The target was a type II toxin-antitoxin system RelE/ParE family toxin.

Target sequence: MFDVITHPDALLELKQLPDELRGRMFRLIERLRMDGNQLKMPHSKVIGGGLFELRIGDKNIARTLYAFEIDQRIYLLHAFVKKTQKTPTGTIEIARKRLKEMNK

Starting nanobody (VHH), numbered sequentially like the target: EVQLQESGGGLVQAGGSLRLSCAASGSIFSLLSIGWYRQAPGKQREVVAVIYNNGRTFYVDSVKGRFTISRDNAKNTVYLQMNSLKPEDTAVYYCNVYMWPPLFIDEWGKGTLVTVSS

All structures and binding changes here were computed by a model, not measured.

The first candidate carried Y52L, and its predicted binding was greatly diminished relative to the parent, the best design so far. In the binder's CDR2, Y52 had packed against target I5 and hydrogen-bonded to the backbone of T6, both on a strand. Leucine has neither the ring nor the hydroxyl, and the model found no reliable way to dock the candidate.

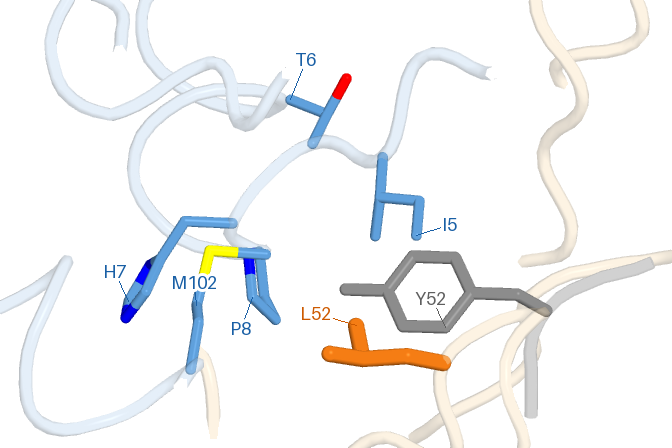
Y52L near target I5 and T6, with the old side chain in gray, the new one in orange and target residues in blue. Only one of the repeated predictions is pictured each time, with dashes for its possible hydrogen bonds; the description keeps to bonds found in a majority of the models.

The Y52K+R56E+L103F candidate was predicted to be a far worse binder than the parent. Binder R56 had lain against the like-charged target R73, so glutamate might have suited it, while L103 in CDR3 had no consistent contact. However, lysine replaced Y52 with a charge beside the hydrophobic target I5. With no credible complex, the separate effects were unknown.

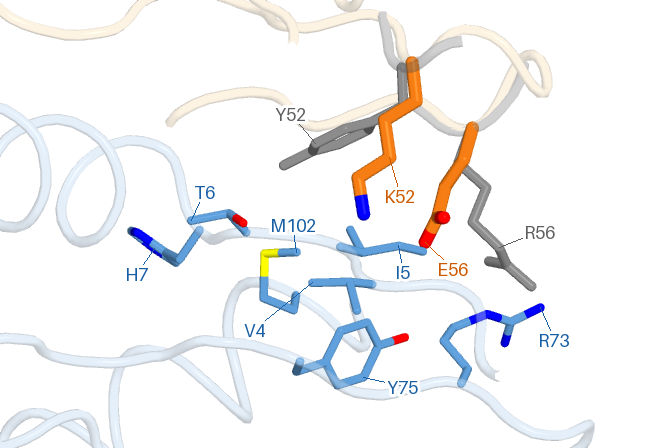
Y52K and R56E laid onto the parent's pose, near target I5, T6 and R73.

For F58Y, the computed consequence was a loss of binding. Binder F58, in CDR2, had packed against target H7, P8, E101 and M102. Tyrosine added a hydrogen bond to E101 but gave up M102. An exposed hydrogen bond competes with water, and may not have repaid the lost hydrophobic contact.

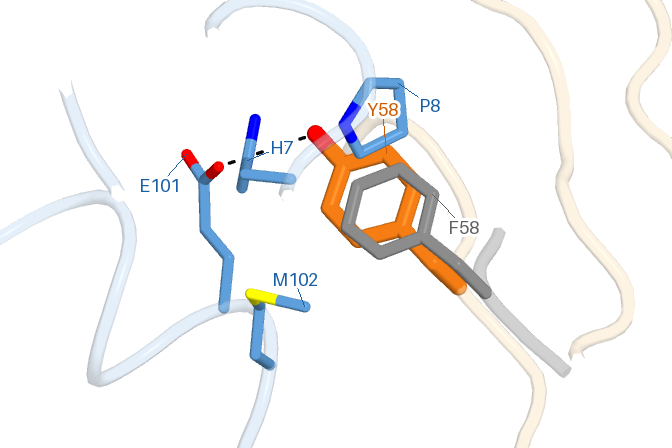
F58Y beside target H7, P8, E101 and M102.

With R56A+F58N+D106E in place, predicted binding fell sharply, and the binder's placement became uncertain. Alanine removed the charge near target R73 along with most of the packing side chain. Asparagine replaced the ring at target H7 and P8 with a small polar group. In CDR3, glutamate kept the charge that had paired binder D106 with target K15. Lost CDR2 packing was a plausible but untested cause.

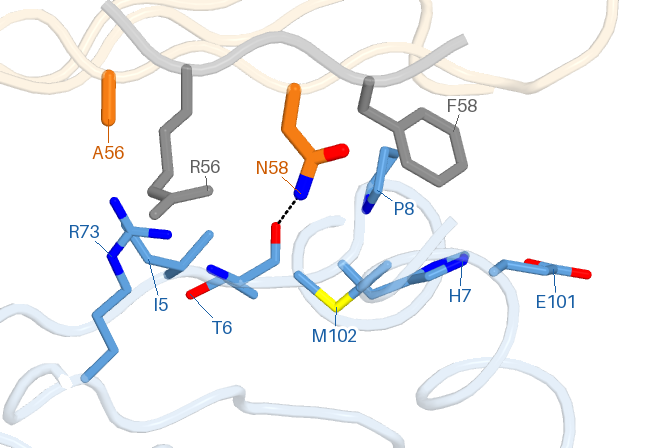
F58N and R56A near target H7, P8, R73 and M102.

P101Y was likely very detrimental to binding, and gave no dependable pose. Binder P101 had rested against R33 on a target helix. Proline restricts the backbone, so it may have held CDR3 in shape and positioned the neighbouring W100. Tyrosine could also simply have been too bulky.

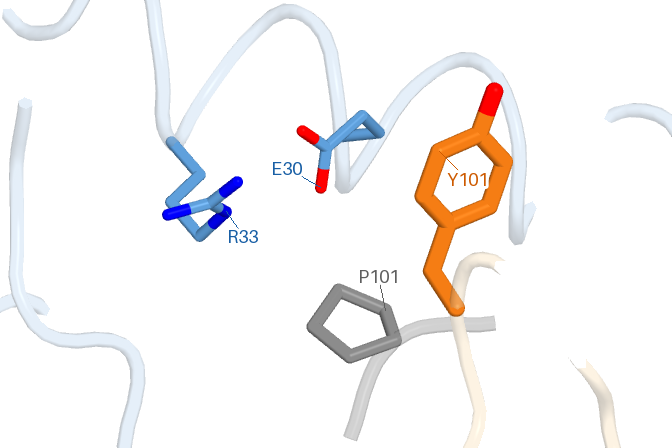
P101Y beside target E30 and R33.

Carrying Y52K+F58E+W100K, the nanobody was probably a much weaker binder than the parent. Binder W100 had reached from CDR3 into a hydrophobic patch formed by target V4, F26, I29 and L76. Every substitution here exchanged an interface ring for a charged side chain, which is costly to bury. The model could not settle on a complex.

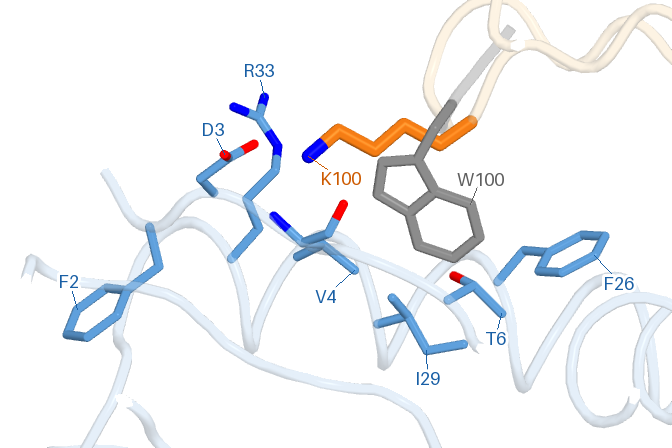
W100K laid onto the parent's pose, near target V4, F26 and I29.

The next candidate carried Y52F+W100L+D106N, and its computed binding was heavily diminished. Though milder, these changes removed the hydroxyl of binder Y52 near target T6, shrank the side chain facing target F26 and I29, and neutralized the salt-bridge partner of target K15. No trustworthy pose emerged to show which mattered most.

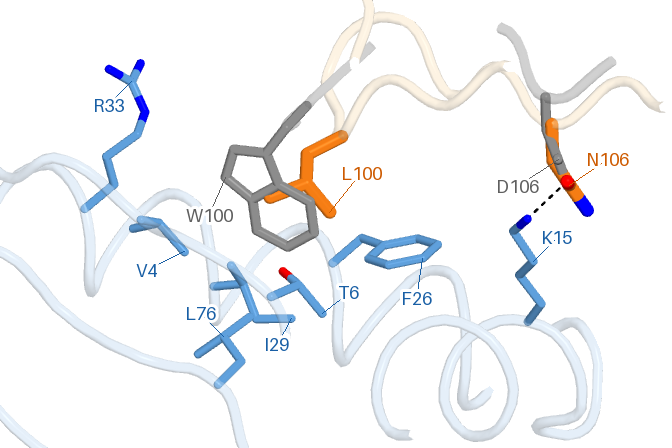
W100L and D106N near target F26, I29 and K15.

The R56I candidate was predicted to be a better binder than the parent. Arginine had placed a positive charge beside target R73. Isoleucine kept the packing against R73 and also reached target I5. The gain probably came from relieving repulsion while keeping enough hydrocarbon to cover this strand surface. R56I was carried forward into the new parent.

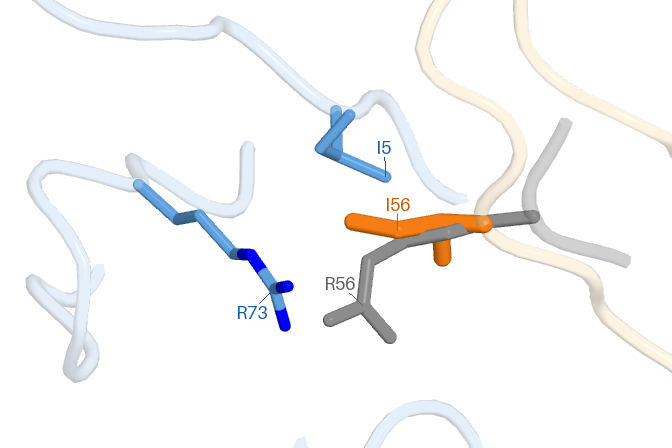
R56I beside target I5 and R73.

For F58Y+W100F+D106E, the modelled consequence was a large gain. Binder Y58 packed against target H7, P8 and M102, leaving E101. F100 kept target F26 and I29 but gave up L11, L14 and L76, which tryptophan had touched in this parent, and E106 retained the salt bridge to target K15. Elsewhere, binder P101 gained target V4 and I29, binder Y52 reached target M102, and binder L103 lost its contacts with L11, K15 and F26.

The smaller ring may have let CDR3 seat differently, but no substitution could be credited individually. F58Y alone had been unfavorable earlier, so either its context mattered or the others outweighed it. All three were carried forward alongside R56I.

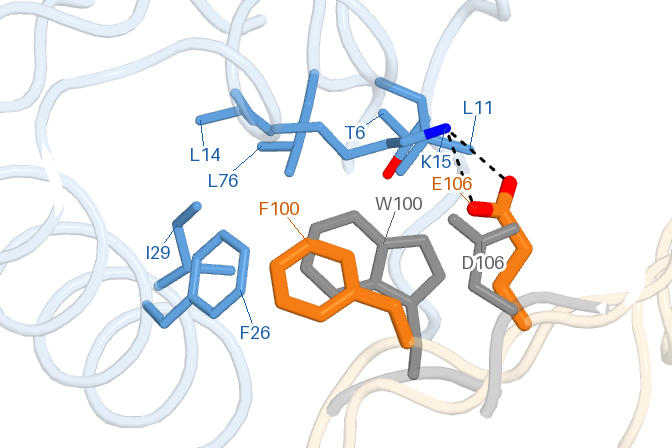
W100F and D106E near target F26, I29 and K15.

With Y52R+Y58R+E106R in place, predicted binding dropped steeply and no convincing complex remained. Arginines replaced both binder tyrosines that had packed against target M102 and its neighbours. At binder position 106, the reversed charge would be expected to repel target K15, its former salt-bridge partner.

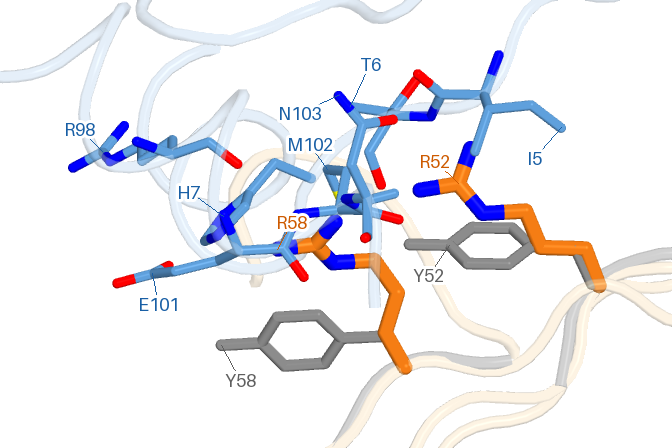
Y52R and Y58R laid onto the parent's pose, near target I5, H7, E101 and M102.

N53R was likely neutral for binding, and the parent was retained. Binder N53 in CDR2 had only grazed target D3, whereas arginine formed a salt bridge with it. The cost of stripping water from the charges and ordering a flexible side chain may have cancelled the attraction.

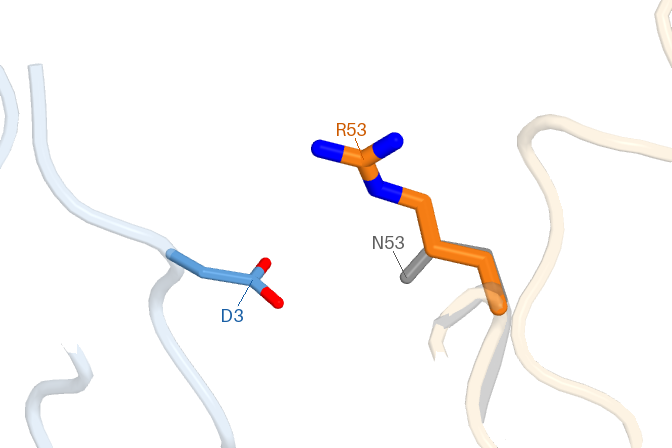
N53R beside target D3.

Carrying Y58F+F100W+P101R, the candidate was probably a weaker binder than the parent. Binder F58 regained target E101, and W100 added packing with target T6, L11 and L14 and a hydrogen bond to T6. R101, however, abandoned the proline's contacts with target V4 and I29 and lay against the like-charged R33. Repulsion and a looser loop could have contributed, although the two reversions confounded that reading. A broader footprint did not ensure a better prediction.

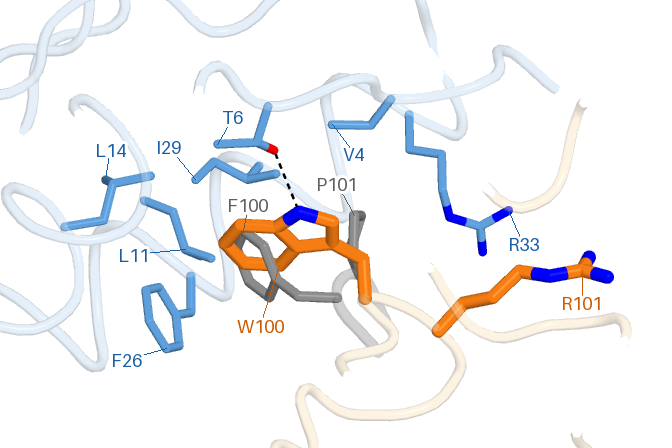
F100W and P101R near target T6, F26, I29 and R33.

Another candidate carried Y52F+Y98L+F100G, and its predicted binding was severely diminished. Binder Y52 lost its hydroxyl, CDR3 lost the Y98 ring that had covered target L11, and glycine left no side chain for target F26 and I29. The docking was too uncertain to apportion these effects.

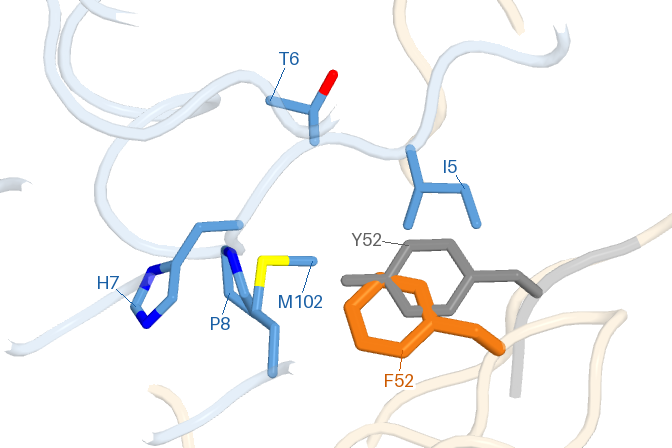
Y52F near target I5, T6 and M102.

The Y52L candidate, built this time on the current parent, was predicted to be a far worse binder. Leucine touched target I5 and P8 but lost M102 and the hydrogen bond to the T6 backbone. Binder Y98 picked up a bond to that backbone, while binder N54 lost its bond to target D3 and binder I56 left target R73. The result in two backgrounds suggested that tyrosine helped align CDR2 along the target strand.

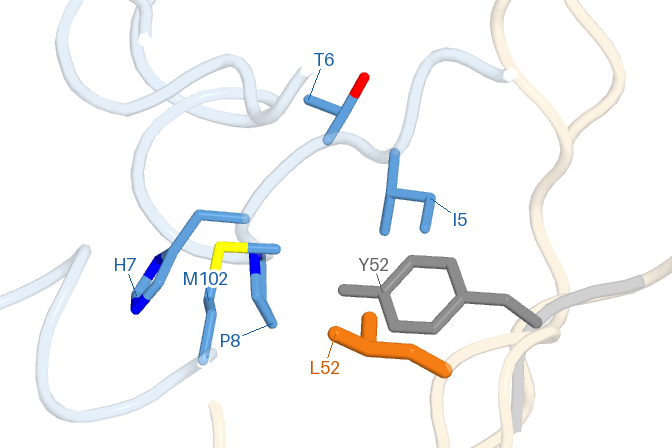
Y52L near target I5, T6, P8 and M102.

For V50N+Y98G+P102G, the computed consequence was a large loss. In CDR2, N50 pressed a polar group against target P8, which valine had only brushed. G98 hardly reached target L11, and G102 lost the proline's faint contact with target E30 and R33. The binder shifted, meeting target D9 and L12 through its framework while losing contacts with D3, V4 and R73. Two glycines may have left CDR3 too flexible and too sparsely packed to hold its position.

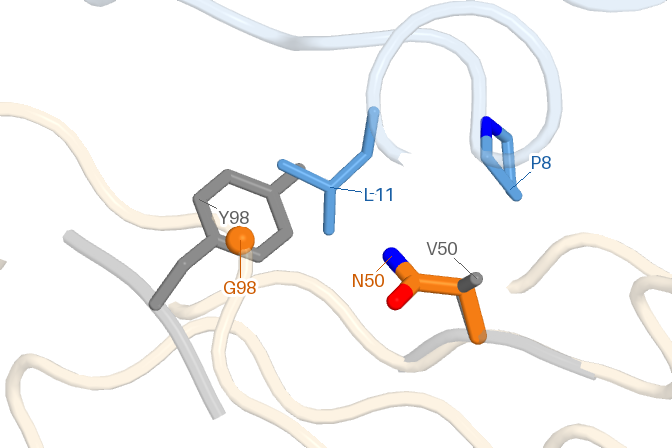
Y98G and V50N near target P8 and L11, with the old binder laid onto the new pose.

With Y52V+Y58L+F104L in place, predicted binding fell. Binder V52 kept target M102 but lost I5 and the T6 hydrogen bond, while L58 covered much the same surface as tyrosine. In CDR3, L104 kept target K15 and traded F26 for L11. As with Y52L, CDR2 lost its contacts with target D3 and R73. The contacts did not explain why this decline was milder than that of Y52L alone.

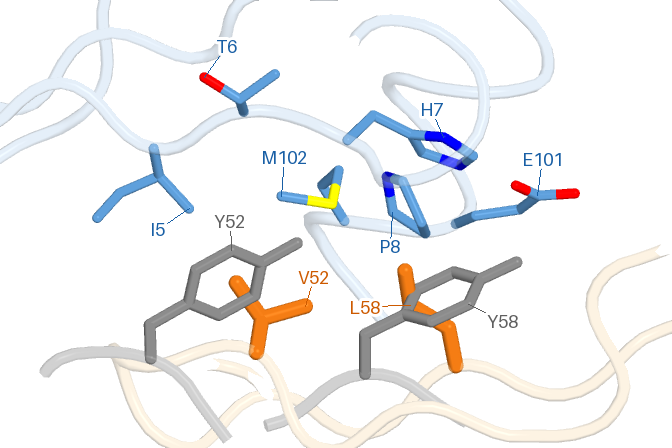
Y58L and Y52V near target I5, T6, P8 and M102.

V50E+N53L+N54F was likely very detrimental to binding, and left no well-defined complex. Glutamate put a charge near the nonpolar target P8. The other substitutions placed hydrophobic side chains beside the acidic target D3, removing the amide through which binder N54 had hydrogen-bonded to it. Either mismatch could have contributed.

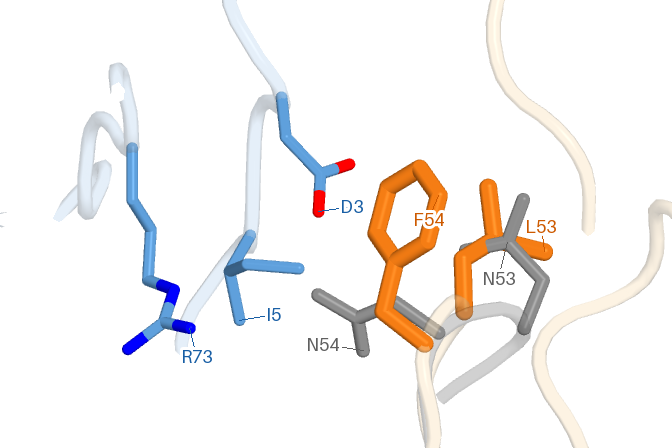
N54F and N53L laid onto the parent's pose, near target D3, I5 and R73.

The best design overall was R56I+F58Y+W100F+D106E. It was predicted to bind far better than the start, with moderate confidence in its modelled interface.

Final sequence: EVQLQESGGGLVQAGGSLRLSCAASGSIFSLLSIGWYRQAPGKQREVVAVIYNNGITYYVDSVKGRFTISRDNAKNTVYLQMNSLKPEDTAVYYCNVYMFPPLFIEEWGKGTLVTVSS

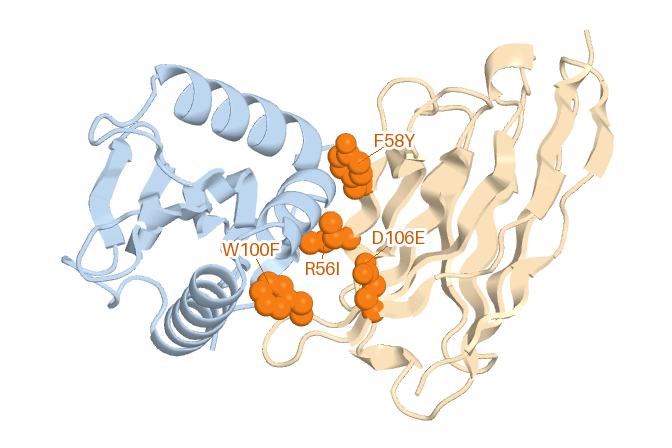
The final complex, with the target in pale blue, the binder in pale orange and side chains that differ from the start as orange spheres.

Along the target's strands, the predictions favored tyrosine at binder position 52, packing against I5 and bonding to the T6 backbone, and an uncharged, hydrophobic isoleucine at 56 beside I5 and R73. Binder N54 supplied a hydrogen bond to target D3, where an added salt bridge brought no predicted benefit. Target H7, P8 and M102 were covered by a ring at binder position 58, though the choice of tyrosine or phenylalanine was unresolved, with framework V47 also resting on P8.

On the helices, the favored design placed binder Y98 on target L11, F100 on F26 and I29, P101 on I29 and the nearby V4, and F104 on F26 and K15. An acidic side chain at binder position 106 paired with target K15. Of these CDR3 positions, only 101 was changed in isolation, so the other preferences were less certain.

The predictions argued against replacing binder Y52 or P101 and against a positive charge beside target R73. More tentatively, they disfavored positive charges facing target R33 or K15, and charged residues or glycine in place of the interface rings.